Researcher: What surface of the target does this antibody Fv cover?

Modeller: The target is an AhpC/TSA family protein from Chitinophagaceae, possibly a single domain of it. The Fv covers a helix rich in lysine and arginine, along with the neighbouring loops and a short strand, where charged and hydrophobic side chains mix. Every structure and outcome here is a computed prediction, with no binding measurement behind it.

Researcher: These are the starting sequences, numbered sequentially along each chain.

Target: MRIPFVLLMLVSLFACDKYKERISSVELITSDLKKDSLFKGLVKLTFNSIPESMLQDSLAFLVLPVQAICPSCREKTVDSIVKYQHHLPDKHFIIISANGGRKLINSFFKEEHKRLPVIEGKLFLDSTNMAHRYELYEDKPTMYYTYRGKAYKKVSSMPATVRKDLHQFFSGNSDLQ

Starting Fv: VH: QVQLVQSGAEVKKPGSSVKVSCKASGGSISRYEVSWVRQAPGQGLEWMGWIITVQRQINYAQKFQGRVIITADESSNTAYMELNSLKSEDTAVYYCAKARVYFGDVEEDDDDDAFDIWGQGTMVTVSS VL: DIVLTQTPLSLPVSLGDQASISCRSSQSLLHPSGDTYLHWYLQKPGQSPKLLIYKVSNRYSGVPDRFSGSGSGTDFTLKISRVEAEDLGVYFCSQDLDDEEYTFGAGTKLELK

Predicted starting complex, target first:
């Protein structure tokens, strides 16, 4: 009986835009060219601080554009960065981007009565917003998971998912608290 | 009571290179924006570039791009500026200067955005 | 590049005079964060520059209250209400608006008549 299956597929297609956007902040990256270009951009924004022996491992990157995102998502991401600054998982990296330099980034932390943390070798400032040119974000805090020099998973955090997405990003060795 | 102490005066020939050191005490050089600024005799101040070691970021003034190399060594708490292909026009006093970069759990005031501490200067004379 | 134009280049004074030094920027120094990144330094003969005023009007620690800074956008002024002998030297304005290119004014020499 094919009628129920075809009807289910058509309903799924019509609802897919809205429900998939709500349910899934996660995109699996399938293009080999995209996997390579995204990884290259991420590594460039860490200014060669990742040891060459580590580049083949499973890595994770948080890209926070302070200007181009929802304020509540920015606030939660800033709070998580500050909260986990001493307990960031070993192979996790943070890139904070602004078109306005490090002074603008600093001002967003100060507005929340926080200080921009120093996480040596793991937190980086993209002061000329190259992350946008490298297509590393559109309008959301964005996390990348990489393996063997390829970005295979992208998480674009929406207001409804940002707490869960941040928890997953920081929860690697977060139990070390 | 941060202090920046620079290496001594140097006399160089055209076409050679000079490397000036800037050692910090009373604070960690890796947490500062360290700039290099030069002043030719009787002239004004000219910014050459900066380094922020904890962020692995370096920026060079366009005029010196390709001739200047700015580095830092955290273990010796020292920043360096190397200027290559020296010309007589490079005769100047070279200063290192720091600005406080607002990072980490520092309890101090965040109003130190300008060059608050300068080294004593290093005279580099380029003569044929 | 942002050009800073200082006037006058030489300012002869008597001790006790009021002094006023102008710095004009080729473009606004107002940053999107709301701060204005214009600073003033004093260089005495044979010495390194010393910070006087940061972000237009904030006196650096230990700077006497006879020094004041004002201005906005492209036009800035440093004032000394009563010049003392220790105030003699060359005054520079500077800007660090973005991370790419910092610049200085040519300097104003404050000297005795």
């Amino acid at each position: 009986m094919r009628i129920p299956f075809v009807l289910l597929m058509l309903v799924s297609l019509f609802a897919c835009d809205k429900y998939k956007e709500r349910i899934s902040s996660v995109e699996l990256i399938t293009s080999d060219l995209k996997k390579d270009s995204l990884f290259k951009g991420l590594v460039k924004l860490t200014f060669n601080s990742i040891p060459e022996s580590m580049l083949q491992d499973s890595l994770a990157f948080l890209v926070l554009p302070v200007q181009a995102i929802c304020p509540s998502c920015r606030e939660k991401t800033v709070d998580s960065i500050v909260k986990y600054q001493h307990h960031l998982p070993d192979k996790h990296f943070i890139i904070i981007s602004a078109n306005g330099g490090r002074k603008l980034i600093n001002s967003f932390f100060k507005e929340e009565h926080k200080r921009l943390p120093v996480i040596e070798g793991k937190l980086f400032l993209d002061s000329t917003n190259m992350a946008h040119r490298y297509e590393l974000y559109e309008d959301k805090p964005t996390m990348y998971y990489t393996y063997r020099g390829k970005a295979y998973k992208k998480v674009s955090s929406m207001p409804a998912t940002v707490r869960k997405d941040l928890h997953q990003f920081f929860s690697g060795n977060s139990d070390l608290q | 009571q941060v202090q920046l102490v620079q290496s001594g005066a140097e006399v160089k020939k055209p076409g050679s290179s000079v490397k000036v050191s800037c050692k910090a005490s009373g604070g960690s050089i890796s947490r500062y924006e360290v700039s290099w600024v030069r002043q030719a005799p009787g002239q004004g101040l000219e910014w050459m570039g900066w380094i922020i070691t904890v962020q692995r970021q370096i920026n060079y003034a366009q005029k010196f791009q390709g001739r200047v190399i700015i580095t830092a060594d955290e273990s010796s708490n020292t920043a360096y500026m190397e200027l290559n292909s020296l010309k007589s026009e490079d005769t100047a006093v070279y200063y290192c200067a720091k600005a406080r970069v607002y990072f980490g759990d520092v309890e101090e005031d965040d109003d130190d955005d300008a060059f608050d501490i300068w080294g004593q200067g290093t005279m580099v004379t380029v003569s044929s | 590049d942002i050009v800073l134009t200082q006037t006058p280049l030489s300012l002869p004074v008597s001790l006790g005079d009021q002094a006023s030094i102008s710095c004009r920027s080729s473009q606004s120094l107002l940053h999107p964060s709301g701060d204005t990144y214009l600073h003033w330094y004093l260089q005495k003969p044979g010495q390194s520059p010393k910070l006087l005023i940061y972000k237009v009007s904030n006196r650096y620690s230990g700077v006497p209250d006879r020094f004041s800074g004002s201005g906005s956008g492209t036009d800035f002024t440093l004032k000394i209400s009563r010049v003392e002998a220790e105030d003699l030297g060359v005054y520079f304005c500077s800007q660090d608006l973005d991370d790419e290119e910092y610049t200085f004014g040519a300097g104003t020499k404050l000297e005795l008549k």

How do they fit together?

Modeller: Heavy-chain E33 and light-chain D99 form salt bridges with target R102, while light-chain H31, Y37 and D96 gather around target K103. The heavy-chain CDR-H2 lies against target F47, V118 and L125, and CDR-H3 runs along target R115 to V118. This design is the initial parent sequence, and any variant that improves on the parent replaces it.

Researcher: What does heavy-chain R56I, in CDR-H2, do in the first round?

Modeller: The calculation is indifferent to it, so the parent sequence stays. Arginine rests against target S49, whereas isoleucine meets target F47. A hydrophobic side chain suits that ring, but the exchange seems only to trade one modest contact for another.

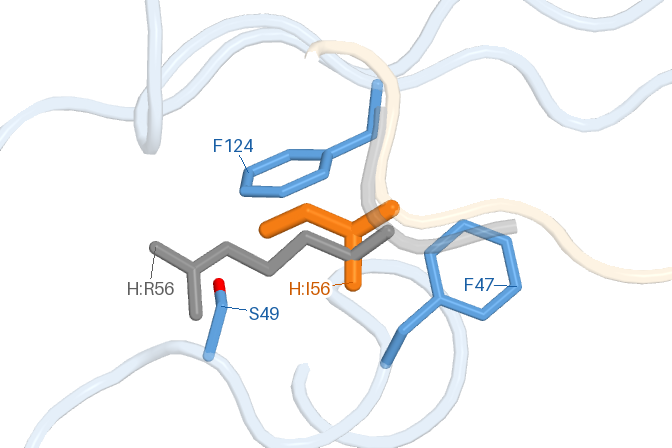
Heavy-chain R56I near target F47, S49 and F124, with the old side chain gray, the new one orange and the target's residues blue. Dashes in these pictures mark polar contacts in a single prediction; the text follows the consensus of the predictions, so the two can differ.

Researcher: What about heavy-chain R31D+D109E, in CDR-H1 and CDR-H3?

Modeller: That pair is disfavored and is dropped. In the parent sequence, R31 leans on target V118 and D109 has no stable contact. The variant cannot be placed reliably on the target. A short, charged aspartate may be a poor partner for valine, but the two mutations cannot be judged separately.

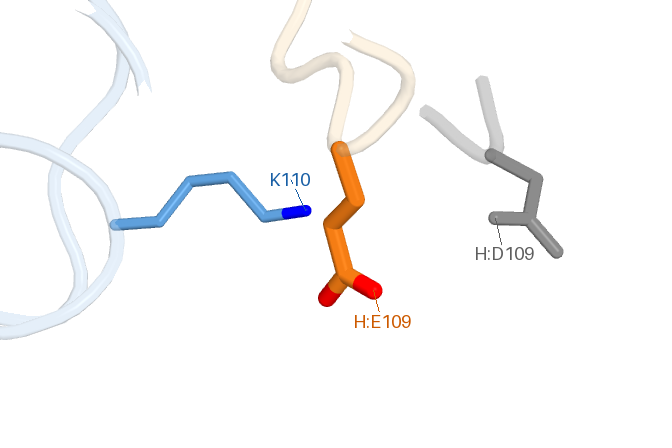
Heavy-chain D109E near target K110, with the variant laid onto the parent's pose.

Researcher: And heavy-chain W50Q, in CDR-H2?

Modeller: It makes no real difference and is not kept. The tryptophan only grazes target R102, and glutamine finds no steady partner. Heavy-chain F103 gains contact with R102 and heavy-chain D113 pairs with R102 and K103, while light-chain D99 loses its salt bridge and heavy-chain R56 leaves target S49. These shifts may roughly cancel.

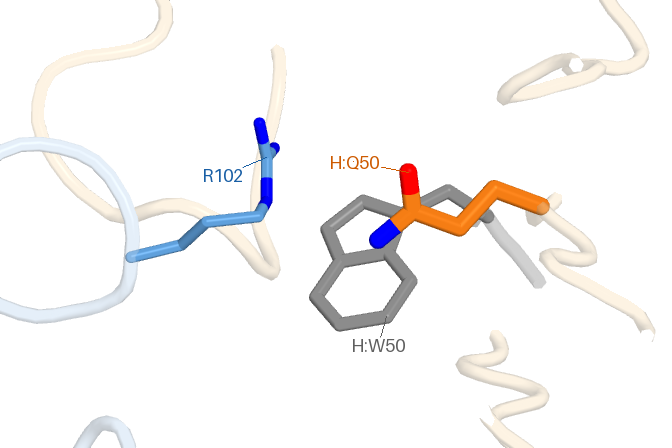
Heavy-chain W50Q beside target R102.

Researcher: How does light-chain D99S, in CDR-L3, fare?

Modeller: The calculation favors it, and it enters the parent sequence. Aspartate lies against target R102, with a salt bridge and a hydrogen bond to its backbone. Serine instead hydrogen-bonds to target K103. Heavy-chain F103 and the backbone of heavy-chain D111 now engage R102, although heavy-chain I52 lets go, and heavy-chain R56 gains a hydrogen bond to target S49. A small neutral residue may let the surrounding loops settle better, enough to outweigh a lost salt bridge.

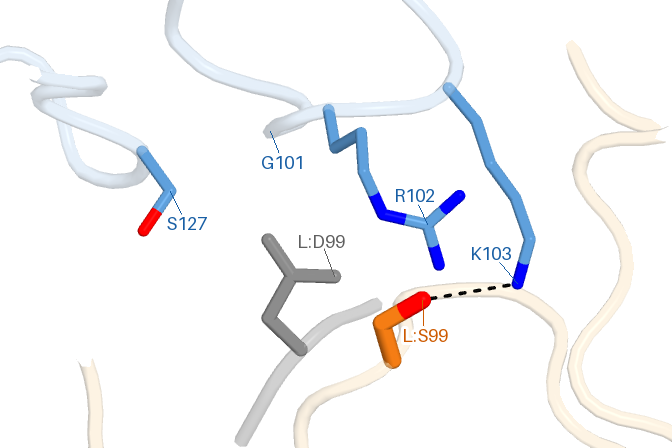
Light-chain D99S among target G101, R102, K103 and S127.

Researcher: Does light-chain S33H, in CDR-L1, change anything?

Modeller: The result is about level with the parent sequence, which stands. Serine just brushes target K103 and S107, and the larger histidine makes fuller contact with both. Extra contact at this spot brings no evident predicted gain.

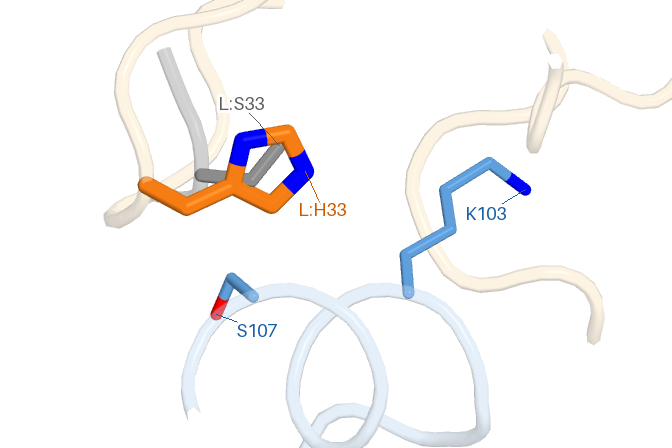
Light-chain S33H next to target K103 and S107.

Researcher: What happens with light-chain L97E, in CDR-L3?

Modeller: It is disfavored, so leucine stays. Leucine has only marginal contact with target K103, and glutamate, despite its complementary charge, holds on to nothing. Light-chain D98 and S99 pick up contacts with target G100 and R102, but the hydrogen bonds from heavy-chain R56 and D111 disappear. Another acid in an already acidic loop may disturb its shape.

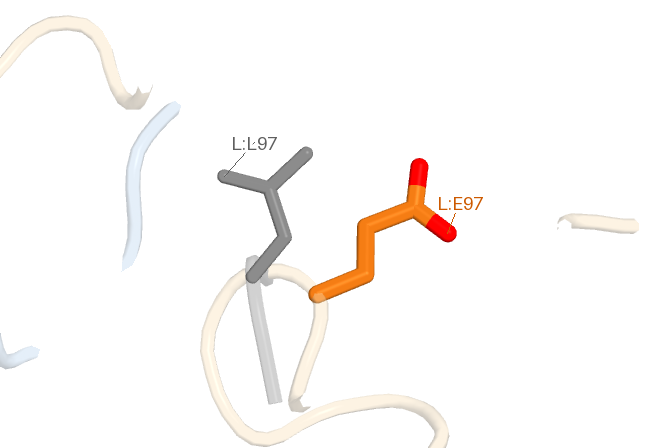
Light-chain L97E, with the old binder laid onto the new pose and no target residue close enough to draw.

Researcher: And light-chain H31D, in CDR-L1?

Modeller: The calculation strongly disfavors it, and it is discarded. The histidine ring sits against target K103 and L104, while the aspartate variant has no dependable pose. The position probably needs a side chain broad enough to cover the leucine and the lysine's hydrocarbon stem, which a small acid cannot do.

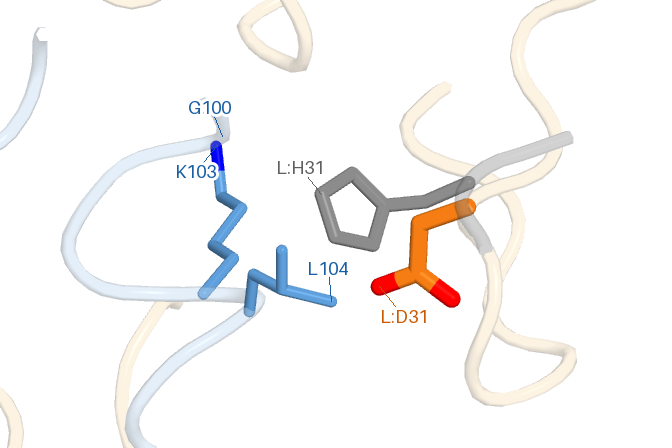
Light-chain H31D near target G100, K103 and L104, with the variant laid onto the parent's pose.

Researcher: What comes of heavy-chain E107W, in CDR-H3?

Modeller: This one is favored and carried forward. Glutamate hardly reaches target R115. Tryptophan nestles against target R102, N106, L116 and L125, and its backbone hydrogen-bonds with R115 and L116. Heavy-chain V106 also gains contact with L116, though heavy-chain Q55 loosens from L125, and heavy-chain V101 and F103 from R102. The large ring appears to fill a partly hydrophobic space between helix, loop and strand.

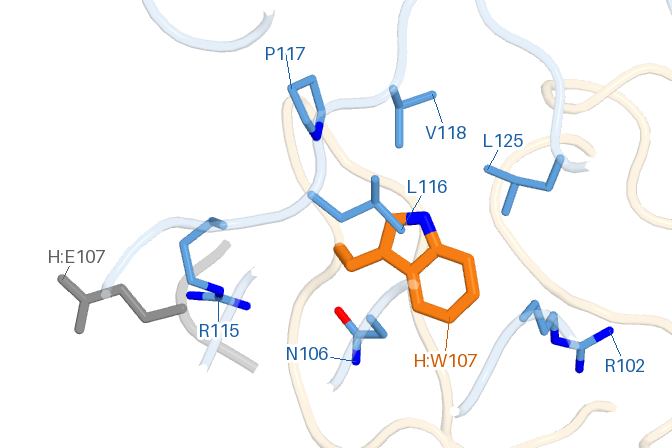
Heavy-chain E107W among target R102, N106, R115, L116, P117, V118 and L125, with the old binder laid onto the new pose.

Researcher: Next door, what does heavy-chain V106D do?

Modeller: It is disfavored by the calculation, and valine remains. Valine lies along target R115, L116 and P117. Aspartate keeps only R115, adding a salt bridge to it, and heavy-chain D109 gains bonds to target K110 and R115. Those polar gains apparently fail to repay the lost hydrophobic contact with leucine and proline.

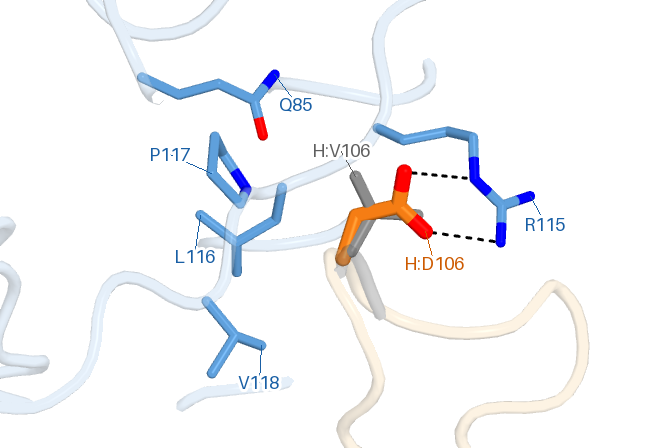
Heavy-chain V106D near target Q85, R115, L116, P117 and V118.

Researcher: How about light-chain E100M, in CDR-L3?

Modeller: It is neither favored nor disfavored, so the parent sequence is unchanged. Glutamate hydrogen-bonds to target S127 and touches T128. Methionine keeps only the T128 contact, while heavy-chain D111 gains a salt bridge with target K110. The hydrogen bond looks dispensable.

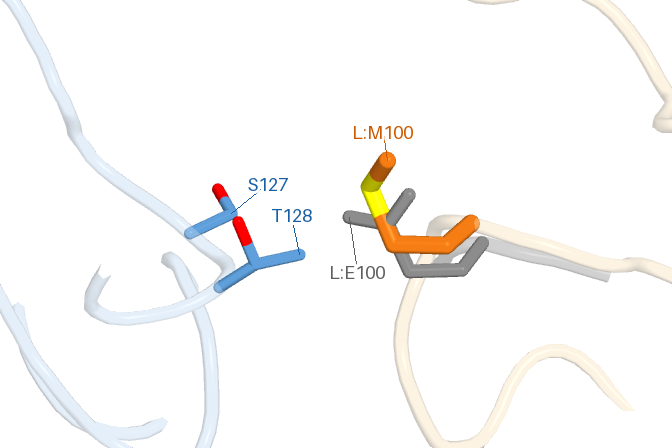
Light-chain E100M beside target S127 and T128.

Researcher: What is the outcome for light-chain Y37A, in CDR-L1?

Modeller: It is heavily disfavored and is not adopted. Tyrosine lies against target K103, and with alanine the prediction no longer settles on a trustworthy complex. An aromatic face suits a long, positively charged lysine, and a methyl group presumably leaves it unsupported.

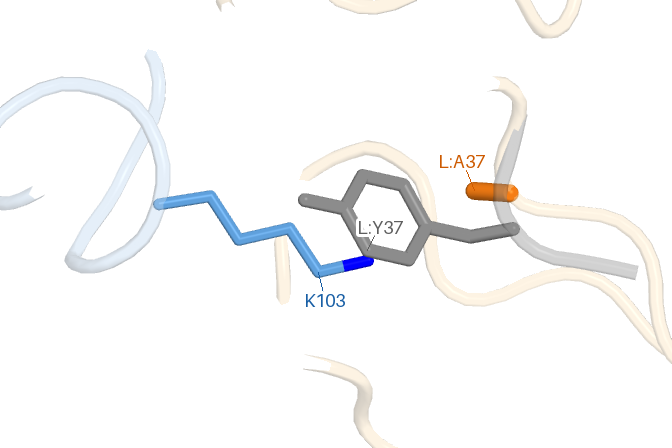
Light-chain Y37A beside target K103.

Researcher: And the light-chain combination S33N+E100M?

Modeller: The calculation favors the pair, and both join the parent sequence. Like serine, N33 only skims target K103 and S107, and it loses a faint contact with L104. M100 gives up the S127 hydrogen bond and lies loosely by S127 and T128. Elsewhere, heavy-chain R56 reaches target G121 and the backbone of heavy-chain D109 bonds to target K110. Since E100M alone is neutral, the gain may come from S33N or from the combination. Their own contacts do not explain it.

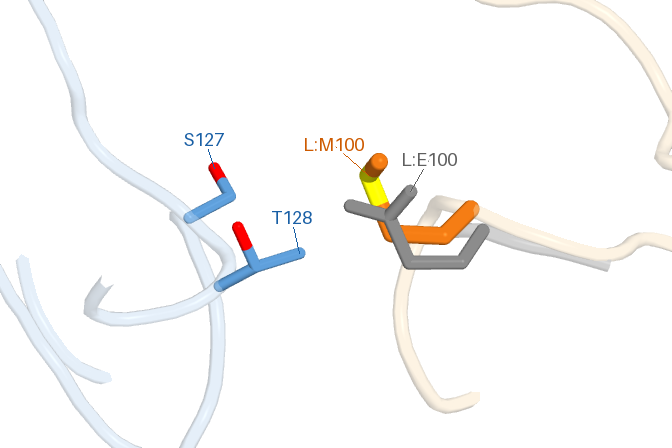
Light-chain E100M, from the S33N+E100M variant, beside target S127 and T128.

Researcher: What does heavy-chain Q55L, in CDR-H2, bring?

Modeller: It is favored, and the parent sequence takes it up. Glutamine lightly touches target V118, L123, F124 and L125, and leucine is similarly loose against V118, F124 and L125. Heavy-chain R56 gains contact with target E120 and heavy-chain V106 with P117, while light-chain H31 loses a hydrogen bond to the backbone of target G100. Leucine plausibly suits these nonpolar surroundings better than an amide, though its direct contacts offer little explanation.

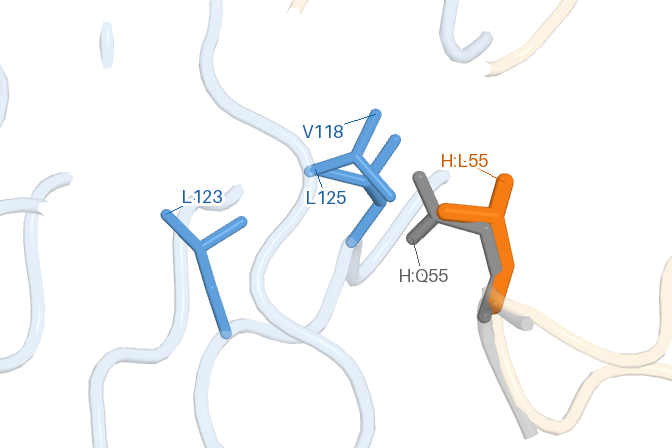
Heavy-chain Q55L near target V118, L123 and L125.

Researcher: How does heavy-chain D113Q+light-chain H31Y, in CDR-H3 and CDR-L1, turn out?

Modeller: The pair is strongly disfavored and set aside. D113 forms salt bridges with target R102 and K103, whereas glutamine manages just a hydrogen bond to K103. Y31 preserves histidine's contacts with target K103 and L104 and bonds to the backbone of G100. Heavy-chain Q57 gains contact with target L125, and heavy-chain R56 leaves E120. The lost charge pairing is a plausible cause, but neither mutation is tested alone.

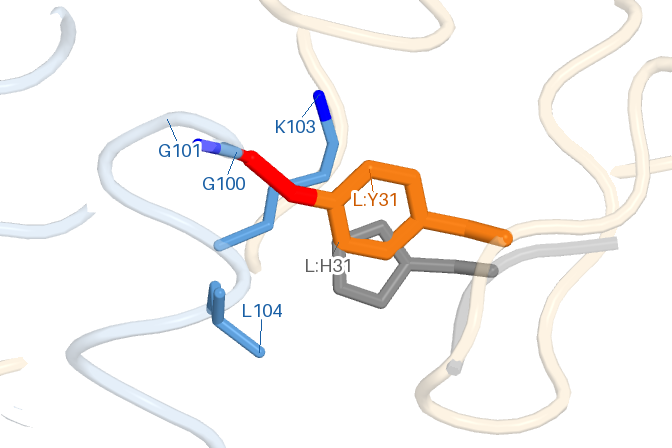
Light-chain H31Y near target G100, G101, K103 and L104.

Researcher: And heavy-chain G104F+light-chain Y37R, in CDR-H3 and CDR-L1?

Modeller: The calculation disfavors them by a wide margin, so neither is kept. In the parent sequence, G104 lies just within reach of target V118 and Y37 supports target K103. The variant has no credible placement. Arginine would put a positive charge beside the lysine, and phenylalanine may crowd the heavy-chain loop, so either or both could be responsible.

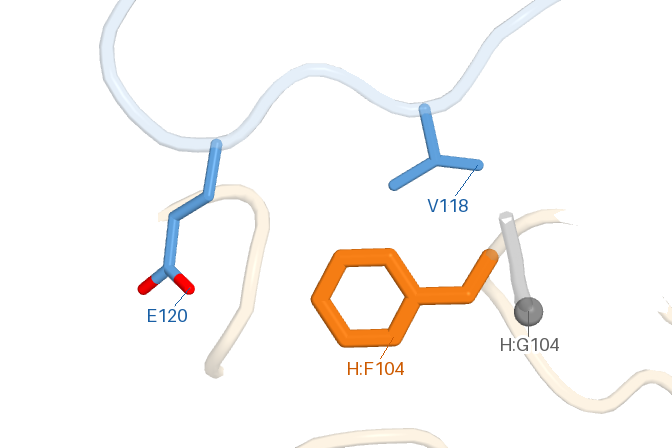
Heavy-chain G104F near target V118 and E120, with the variant laid onto the parent's pose.

Researcher: Which design comes out best overall?

Modeller: The one carrying heavy-chain Q55L+E107W and light-chain S33N+D99S+E100M. The calculation favors it greatly over the start, and its interface is predicted with confidence.

Final Fv: VH: QVQLVQSGAEVKKPGSSVKVSCKASGGSISRYEVSWVRQAPGQGLEWMGWIITVLRQINYAQKFQGRVIITADESSNTAYMELNSLKSEDTAVYYCAKARVYFGDVWEDDDDDAFDIWGQGTMVTVSS VL: DIVLTQTPLSLPVSLGDQASISCRSSQSLLHPNGDTYLHWYLQKPGQSPKLLIYKVSNRYSGVPDRFSGSGSGTDFTLKISRVEAEDLGVYFCSQDLDSMEYTFGAGTKLELK

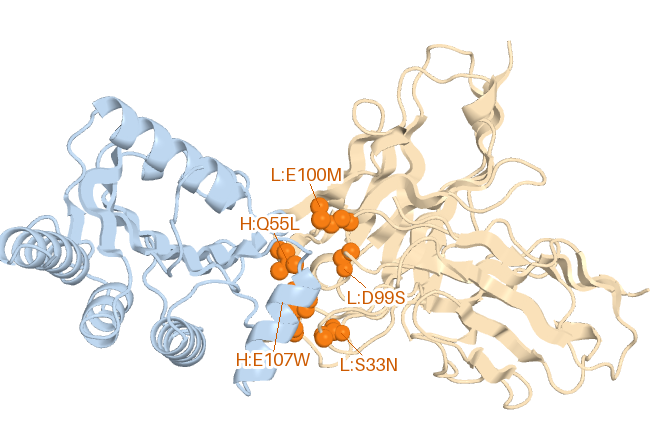
The whole final complex, with the target pale blue, the binder pale orange and side chains that differ from the start as orange spheres.

Researcher: So what does this target want from a binder?

Modeller: The predictions favor surrounding target R102 and K103 with both acids and rings. Heavy-chain E33 and D113 and light-chain D96 supply the salt bridges, light-chain H31 and Y37 cover the lysine, and light-chain 99 does better as a small polar residue. Toward target L116, P117 and L125, they favor hydrophobic side chains: a large aromatic at heavy-chain 107, valine at 106 and leucine at 55, with backbone hydrogen bonds tying CDR-H3 to the target loop.

The main thing to avoid is adding acids simply because the surface is basic, since they are disfavored at light-chain 31 and 97 and heavy-chain 106. The predictions also argue against stripping the ring from light-chain 37 and, less certainly, against neutralising heavy-chain D113 or enlarging heavy-chain G104.